Mutating a minibinder against the flagellar assembly factor FliW

The target was FliW, a flagellar assembly factor from Georgenia satyanarayanai, and the sequence used may be just one domain of it. The binding site spanned strands and surrounding loops, with both hydrophobic and charged side chains. All structures and outcomes here were predicted by computer, and none was measured.

Target sequence: MTTTTTTALETEAALHFVTPPPGLSPLTEFALSAVTEELYSLRAVDADGVRLFLVDPRPYFPEYAPRVSEEVLEELGTTDPAVLVVVRPGEGQAPTANLLAPVLVDLATGAAVQTILENSDEPLRAPLPR

Starting binder, 84 residues: ERLLDELVRRFIRRFGKFTEEQYEDLRETMRRLLRIFRRRYGGRLSPEEIVEEFHDFIGIDFYEDEEESEWERELLRWFRRLRR

In silico complex, binder last:
């Protein structure tokens, strides 16, 4: 049996946004890679020098449970997406996470969408707890 | 609407590297966020504060191939300190 060397080949995962993230049109093709165990880089394939940083919000915000519309889930093609959120440096303070607009990923297909929770109280700048 | 265009142009001037193709998406995204900001903050944000909130919303890091960006350095410093 030939063993697939998946570890070396899975340093990046291709994400295919079903619609461009808000503010990033027309970019839909991104590469997701782990920078640390908790921090991810989301790099645009269709544009040089463009990227975002993402985290899994669950370790930092265990009560975060974004309510995603059925329309978004149907567009994405799953009812159980992985949830990531955009994170930015805090300029000498803790980084902040954008809990207002989670990035949803179907890990089986790489399909992704960023949705704005327009009727929620979720913060745009949620400091990561220490 | 003139204020909306001014805010988007201010954002582009300050944070760079967006194309004219992206202008309408930036404008519509800003419109959606301004409705949220007005609901939450009652219109008390200055134009510069709005542009900074918008930049934080997008969260884009323009980087160059050969160098670790300031954002990458700051984030790694924080995440690595927590793991020690």
């Amino acid at each position: 049996m030939t063993t697939t060397t998946t570890t070396a080949l899975e340093t990046e995962a291709a994400l295919h946004f079903v619609t461009p993230p808000p503010g990033l049109s027309p970019l839909t093709e991104f590469a997701l890679s782990a920078v640390t165990e908790e921090l991810y880089s989301l790099r645009a394939v269709d544009a040089d020098g463009v990227r975002l940083f993402l985290v899994d919000p669950r370790p930092y915000f265990p009560e975060y449970a974004p309510r995603v519309s059925e329309e978004v889930l149907e567009e994405l093609g799953t009812t159980d997406p992985a949830v990531l959120v955009v994170v930015r440096p805090g300029e000498g303070q803790a980084p902040t996470a954008n809990l207002l607009a989670p990035v949803l990923v179907d890990l089986a297909t790489g399909a992704a969408v960023q949705t704005i929770l327009e009727n929620s109280d979720e913060p745009l700048r949620a400091p990561l707890p220490r | 609407e003139r204020l909306l265009d001014e805010l988007v142009r201010r954002f582009i001037r300050r944070f760079g590297k967006f194309t004219e193709e992206q202008y309408e998406d930036l404008r519509e995204t800003m419109r959606r966020l301004l409705r949220i900001f007005r609901r939450r903050y009652g219109g008390r944000l200055s134009p510069e504060e709005i542009v900074e909130e918008f930049h934080d919303f997008i969260g884009i890091d323009f980087y160059e191939d050969e160098e670790e960006s300031e954002w990458e350095r700051e984030l790694l410093r924080w995440f690595r300190r927590l793991r020690r």

The binder met the site with its second, third and fourth helices and the loop between the last two. A script made each mutant from the incumbent, the best design up to that point. Mutations always refer to the binder, and residues of FliW are marked as the target's.

Mutant 1. After I60V, the binder was predicted to hold the target more tightly than the starting design did. In the loop following helix 3, isoleucine had rested against target V50, whereas valine reached target L24 and L52. Valine is also branched and hydrophobic but one carbon smaller, which may have let the loop settle more comfortably. This mutant became the incumbent.

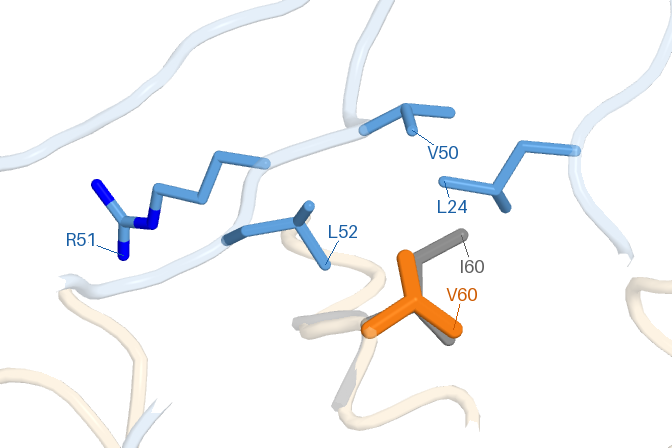
I60V beside target L24, V50, R51 and L52, with the old side chain gray, the new one orange and target residues blue. Each close-up shows one of several predicted models, with close polar atoms joined by dashes; a bond that most other predictions lack is treated as absent in the text.

Mutant 2. With I36G and E72W, the modelled complex weakened. On helix 2, glycine gave up the isoleucine's contacts with target L100 and E118, and glycine also tends to destabilize helices. On helix 4, tryptophan lay against target V35, R51 and F53 but could not keep the glutamate's salt bridge to R51. Either mutation could have been responsible, and neither was kept.

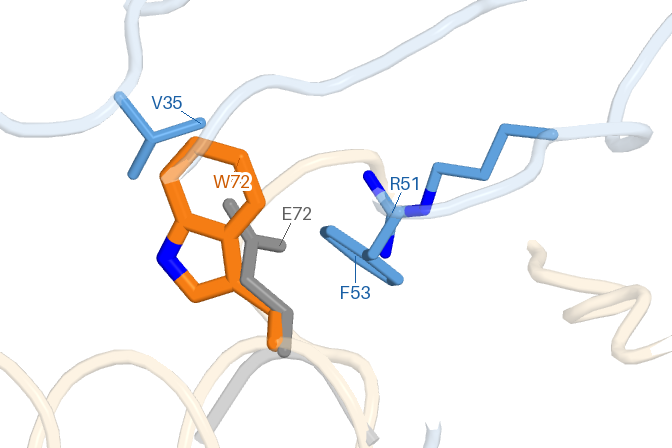
E72W with target V35, R51 and F53.

Mutant 3. Predicted binding after F57A was reduced. This helix 3 phenylalanine had nestled among target P22, N98, L100, A101 and I116. Alanine kept the backbone hydrogen bond to target N98 and touched target L124, but a methyl group presumably left the largely hydrophobic pocket underfilled. F57 stayed.

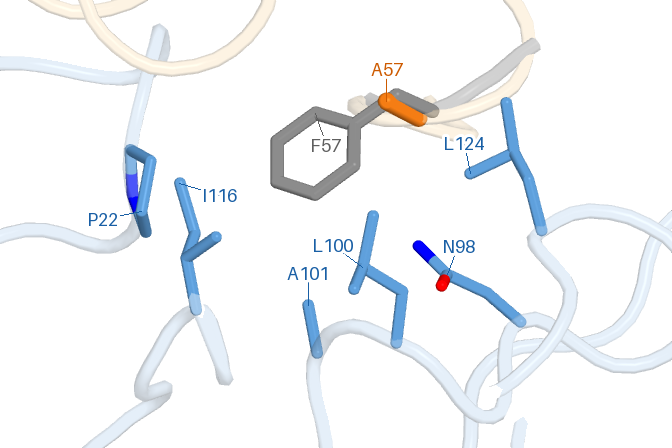
F57A among target P22, N98, L100, A101, I116 and L124.

Mutant 4. After F18S and W78I, the predicted hold on the target was far looser than the incumbent's. The loop residue F18 had only grazed target G23, and serine made no lasting contact. On helix 4, tryptophan had covered target A94 and P95, while isoleucine reached only the proline. These small losses hardly explained so large a drop, so removing the aromatic rings may also have disturbed the binder's own fold. Both mutations were discarded.

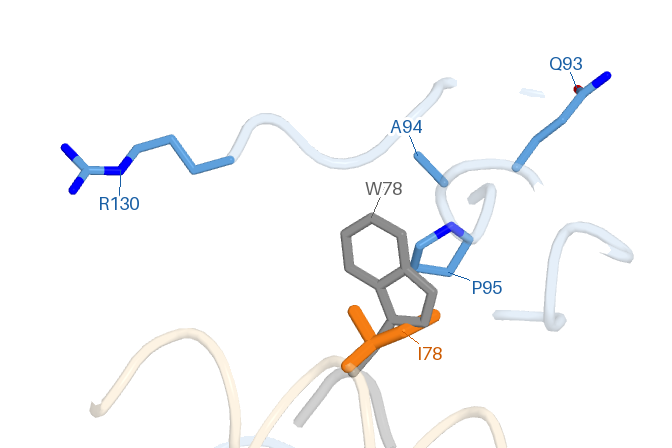
W78I near target Q93, A94, P95 and R130.

Mutant 5. Owing to D61Q and F62T, both in the loop after helix 3, the computed complex weakened. Neutral glutamine preserved the backbone hydrogen bond to target R51 but lost the aspartate's salt bridge to it and its contact with target F53. Threonine let go of target V50, and the neighbouring binder Y63 lost its backbone bond to target G49. The loop appeared less firmly fastened to the target strand, and the incumbent stood.

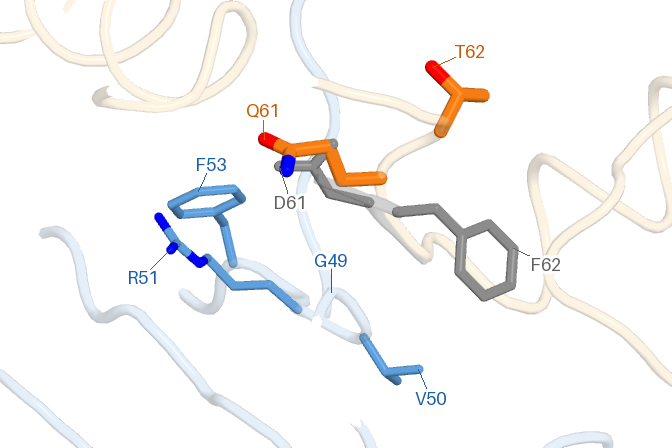
D61Q and F62T alongside target G49, V50, R51 and F53.

Mutant 6. Predicted binding after E53K and F79M declined. On helix 3, a salt bridge to target R125 gave way to a lysine that placed positive charge near that arginine. On helix 4, methionine kept target E38 and L39 and added target Y60, but lost the ring's reach to target V55 and L128. Repulsion and poorer filling were both plausible causes, and the pair was dropped.

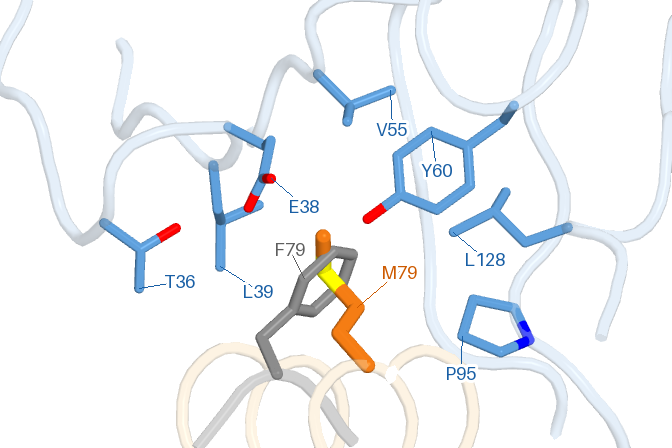
F79M amid target T36, E38, L39, V55, Y60, P95 and L128.

Mutant 7. After E52D and D61E, the binder was predicted to hold on about as tightly as the incumbent. Either acid at position 52, on helix 3, only brushed target R125. Glutamate at 61 lost the contact with target F53 but retained both the backbone bond and the salt bridge to target R51, suggesting that charge counted for more than length here. Neither mutation was adopted.

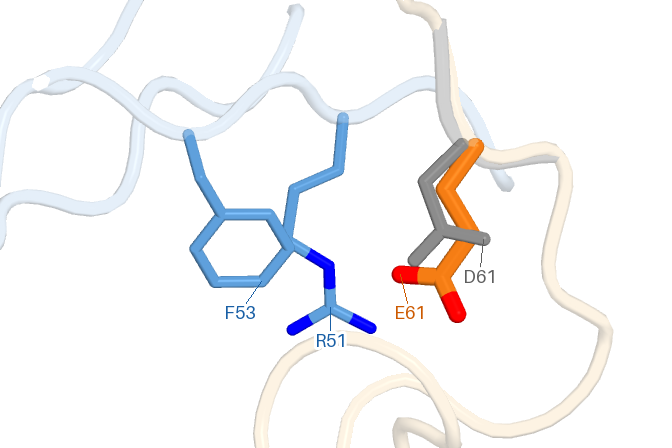
D61E next to target R51 and F53.

Mutant 8. With F57A and W71E, the modelled complex weakened. Alanine again vacated the pocket around target P22, A101 and I116. On helix 4, glutamate formed a salt bridge with target R88 and stayed beside target P89, but lost the tryptophan's contact with target F53. Since F57A had been unfavorable alone, the effect of W71E remained unclear. The incumbent was retained.

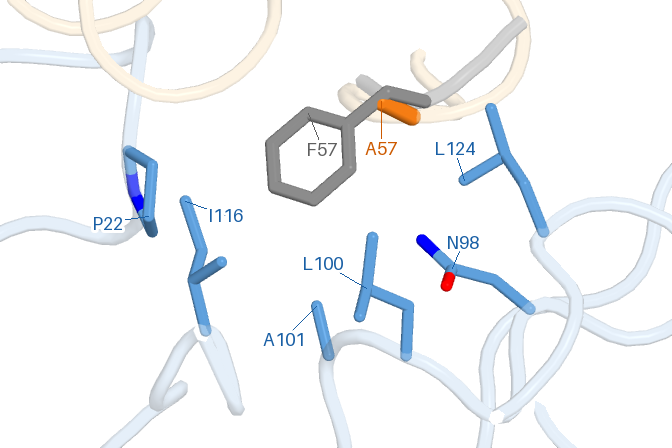
F57A with target P22, N98, L100, A101, I116 and L124.

Mutant 9. Predicted binding after W71F and E72A improved. Phenylalanine met the same target residues as tryptophan had: F53, R88 and P89. Alanine still touched target F53, although the salt bridge to target R51 was gone. Further along helix 4, binder L75 gained contact with target R88, W78 with target R130, and R83 paired with target E37. The smaller side chains may have let the helix seat better, though neither could be credited alone. Both were carried into the new incumbent.

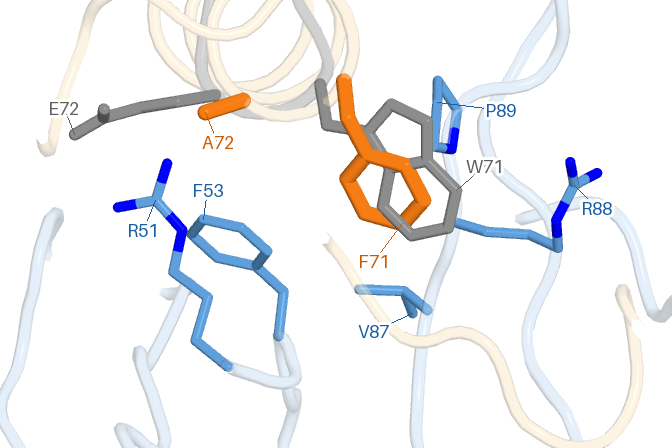
W71F and E72A near target R51, F53, V87, R88 and P89.

Mutant 10. After E53D, the predicted grip was about the same as the incumbent's. The shorter acid still formed a salt bridge with target R125 and also touched target L124. Either acid apparently suited this arginine, and E53 remained.

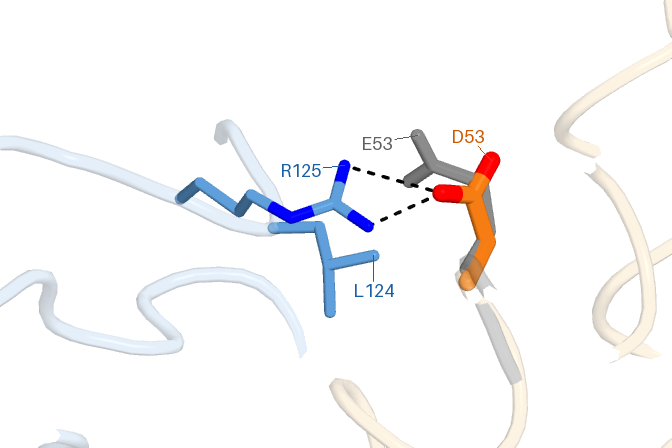
E53D beside target L124 and R125.

Mutant 11. Owing to R2D and D25S, the computed complex strengthened. Position 2, near the binder's N-terminus, had no stable target contact before or after. On helix 2, aspartate had hydrogen-bonded to the backbone of target G23, L24 and S25, whereas serine merely skimmed target S25. The contacts did not explain the gain. This mutant became the incumbent, with both mutations.

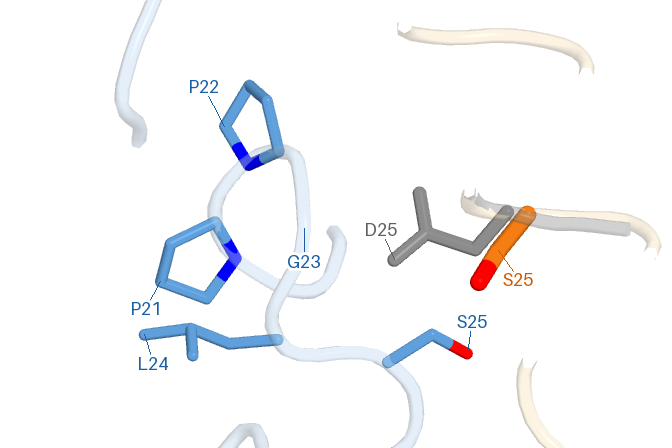
D25S by target P21, P22, G23, L24 and S25.

Mutant 12. Predicted binding after F57L and D61W fell sharply. Leucine touched target I116 and L124 but no longer reached target P22, L100 or A101. Tryptophan at 61 kept only the backbone bond to target R51, with no charge for a salt bridge. Weakening the pocket and the loop together probably accounted for the size of the drop. Both mutations were rejected.

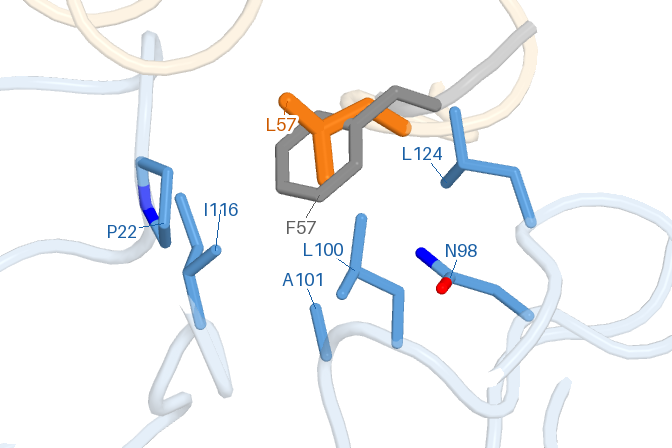
F57L among target P22, N98, L100, A101, I116 and L124.

Mutant 13. After F57W and F79V, the binder was predicted to hold the target more loosely than the incumbent did. Tryptophan kept most of the pocket and added a backbone hydrogen bond to target R88, but lost target L100. Valine at 79 touched target T36 and L39 while giving up target E38, V55 and L128. One side chain may have been too large or the other too small, and neither was kept.

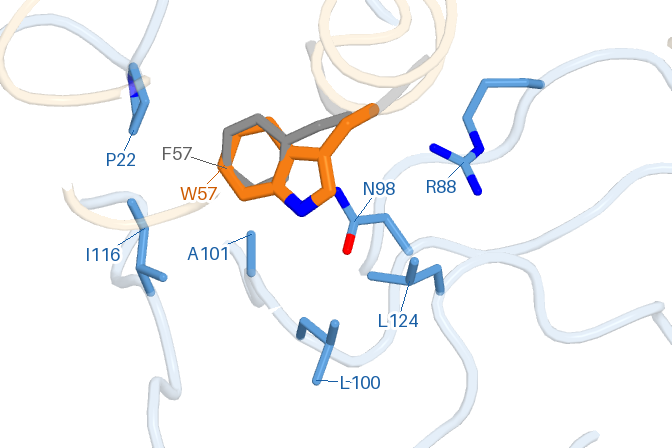
F57W with target P22, R88, N98, L100, A101, I116 and L124.

Mutant 14. With D56S and R80F, the modelled complex weakened. On helix 3, aspartate had formed salt bridges with target R88 and R125, while serine offered just a hydrogen bond to R125. Position 80, on helix 4, made no consistent target contact in either form. Losing a negative charge between arginines seemed the likelier cause, although it was not tested alone. The incumbent stood.

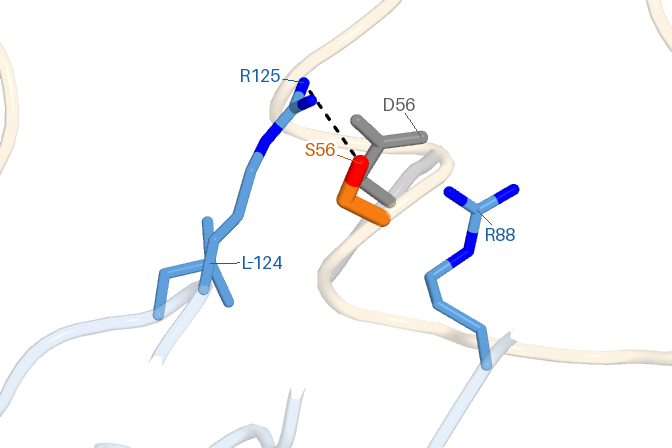
D56S near target R88, L124 and R125.

Mutant 15. Predicted binding after L26I and F71Y was reduced. On helix 2, isoleucine drew back from target G23, where leucine had rested. Tyrosine kept the phenylalanine's contacts with target F53, R88 and P89, but binder D56 lost its salt bridge to R88. The added hydroxyl may have disturbed that arginine, or isoleucine may have fitted helix 2 poorly. The pair was discarded.

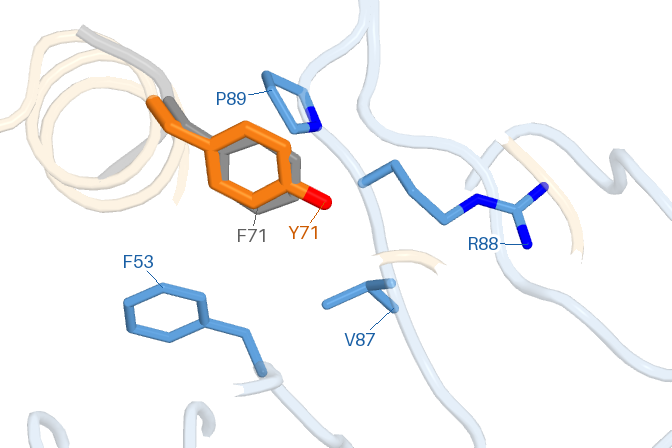
F71Y against target F53, V87, R88 and P89.

Mutant 16. After S25D and L82A, the predicted hold roughly matched the incumbent's. Aspartate restored the hydrogen bonds to the backbone of target G23, L24 and S25. On helix 4, leucine had only grazed target Y60 and R130, and alanine still grazed R130. Unless the two mutations offset each other, those hydrogen bonds added little, and D25S alone may not have explained the gain in mutant 11. The incumbent was unchanged.

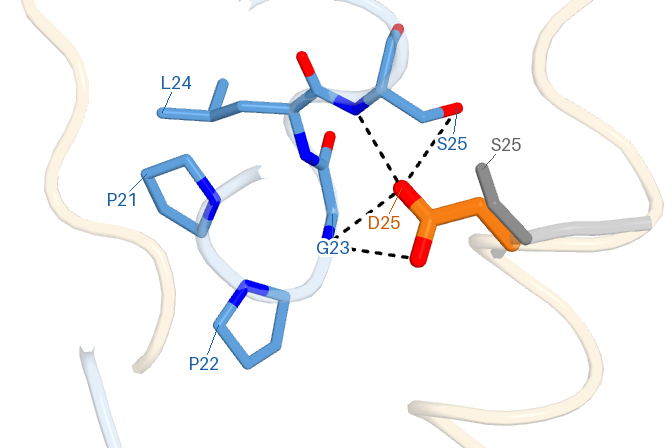
S25D by target P21, P22, G23, L24 and S25.

Mutant 17. With E74Q, the computed complex stayed about as strong as before. Both side chains leaned from helix 4 onto target P89. The glutamate had no salt bridge to the target, so its charge was probably dispensable. E74 was left in place.

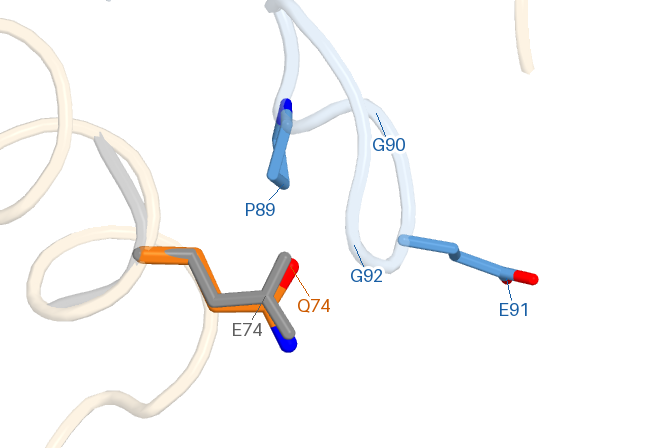
E74Q beside target P89, G90, E91 and G92.

Mutant 18. Predicted binding after F62M and F79R was greatly reduced. Methionine in the loop touched target G49 in place of V50. Arginine formed a salt bridge with target E38 and lay against target P59 and Y60, but abandoned target L39, V55 and L128. The new ion pair apparently could not repay the lost hydrophobic contacts, and neither mutation was kept.

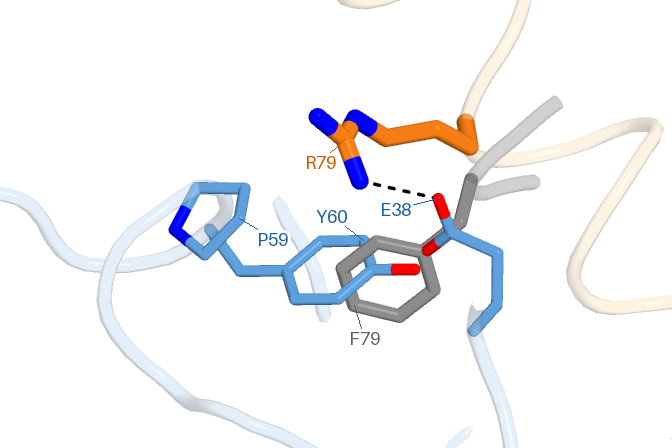
F79R with target E38, P59 and Y60, with the old binder laid onto the new pose.

Mutant 19. After F57A, the binder was predicted to hold on more loosely than the incumbent. As in mutant 3, alanine kept the backbone bond to target N98 and touched target L124, but lost target P22, L100, A101 and I116. The mutations adopted since then had evidently not made the ring dispensable, so F57 stayed.

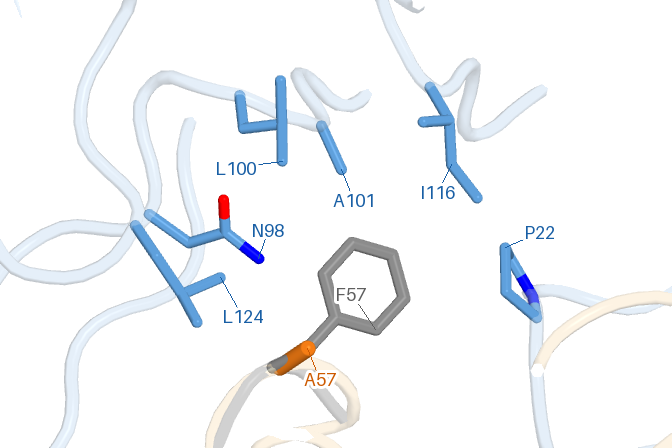
F57A amid target P22, N98, L100, A101, I116 and L124.

The best design overall was mutant 11, which carried R2D, D25S, I60V, W71F and E72A. Its predicted binding was far better than that of the starting design, and its interface was modelled with confidence.

Final binder: EDLLDELVRRFIRRFGKFTEEQYESLRETMRRLLRIFRRRYGGRLSPEEIVEEFHDFIGVDFYEDEEESEFARELLRWFRRLRR

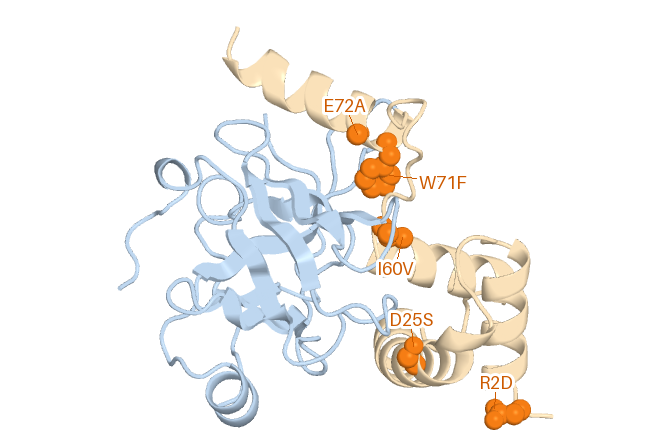
The whole final complex, with the target pale blue, the binder pale orange and side chains that differ from the start as orange spheres.

Against this target, the predictions favored a set of well-fitted hydrophobic side chains. The clearest was binder F57, in the pocket of target P22, L100, A101 and I116, followed by valine at 60, against target L24. Evidence from paired mutations also supported binder F79 against target L39, V55 and L128, F62 against target V50, W78 over target A94 and P95, and I36 against target L100. Near target F53, the compact combination of binder F71 and A72 was preferred to tryptophan and glutamate.

The predictions also favored acids facing the target's arginines: binder position 53 toward R125, 56 toward R88 and R125, and 61 toward R51. Aspartate and glutamate both served at 53 and 61. Not every polar contact appeared necessary, since designs improved while losing the salt bridge from binder 72 or the hydrogen bonds from binder 25. The changes to avoid, on these predictions, were shrinking F57, replacing the rings at 62, 78 or 79 with non-aromatic side chains, and neutralizing or reversing the acids at 53, 56 and 61.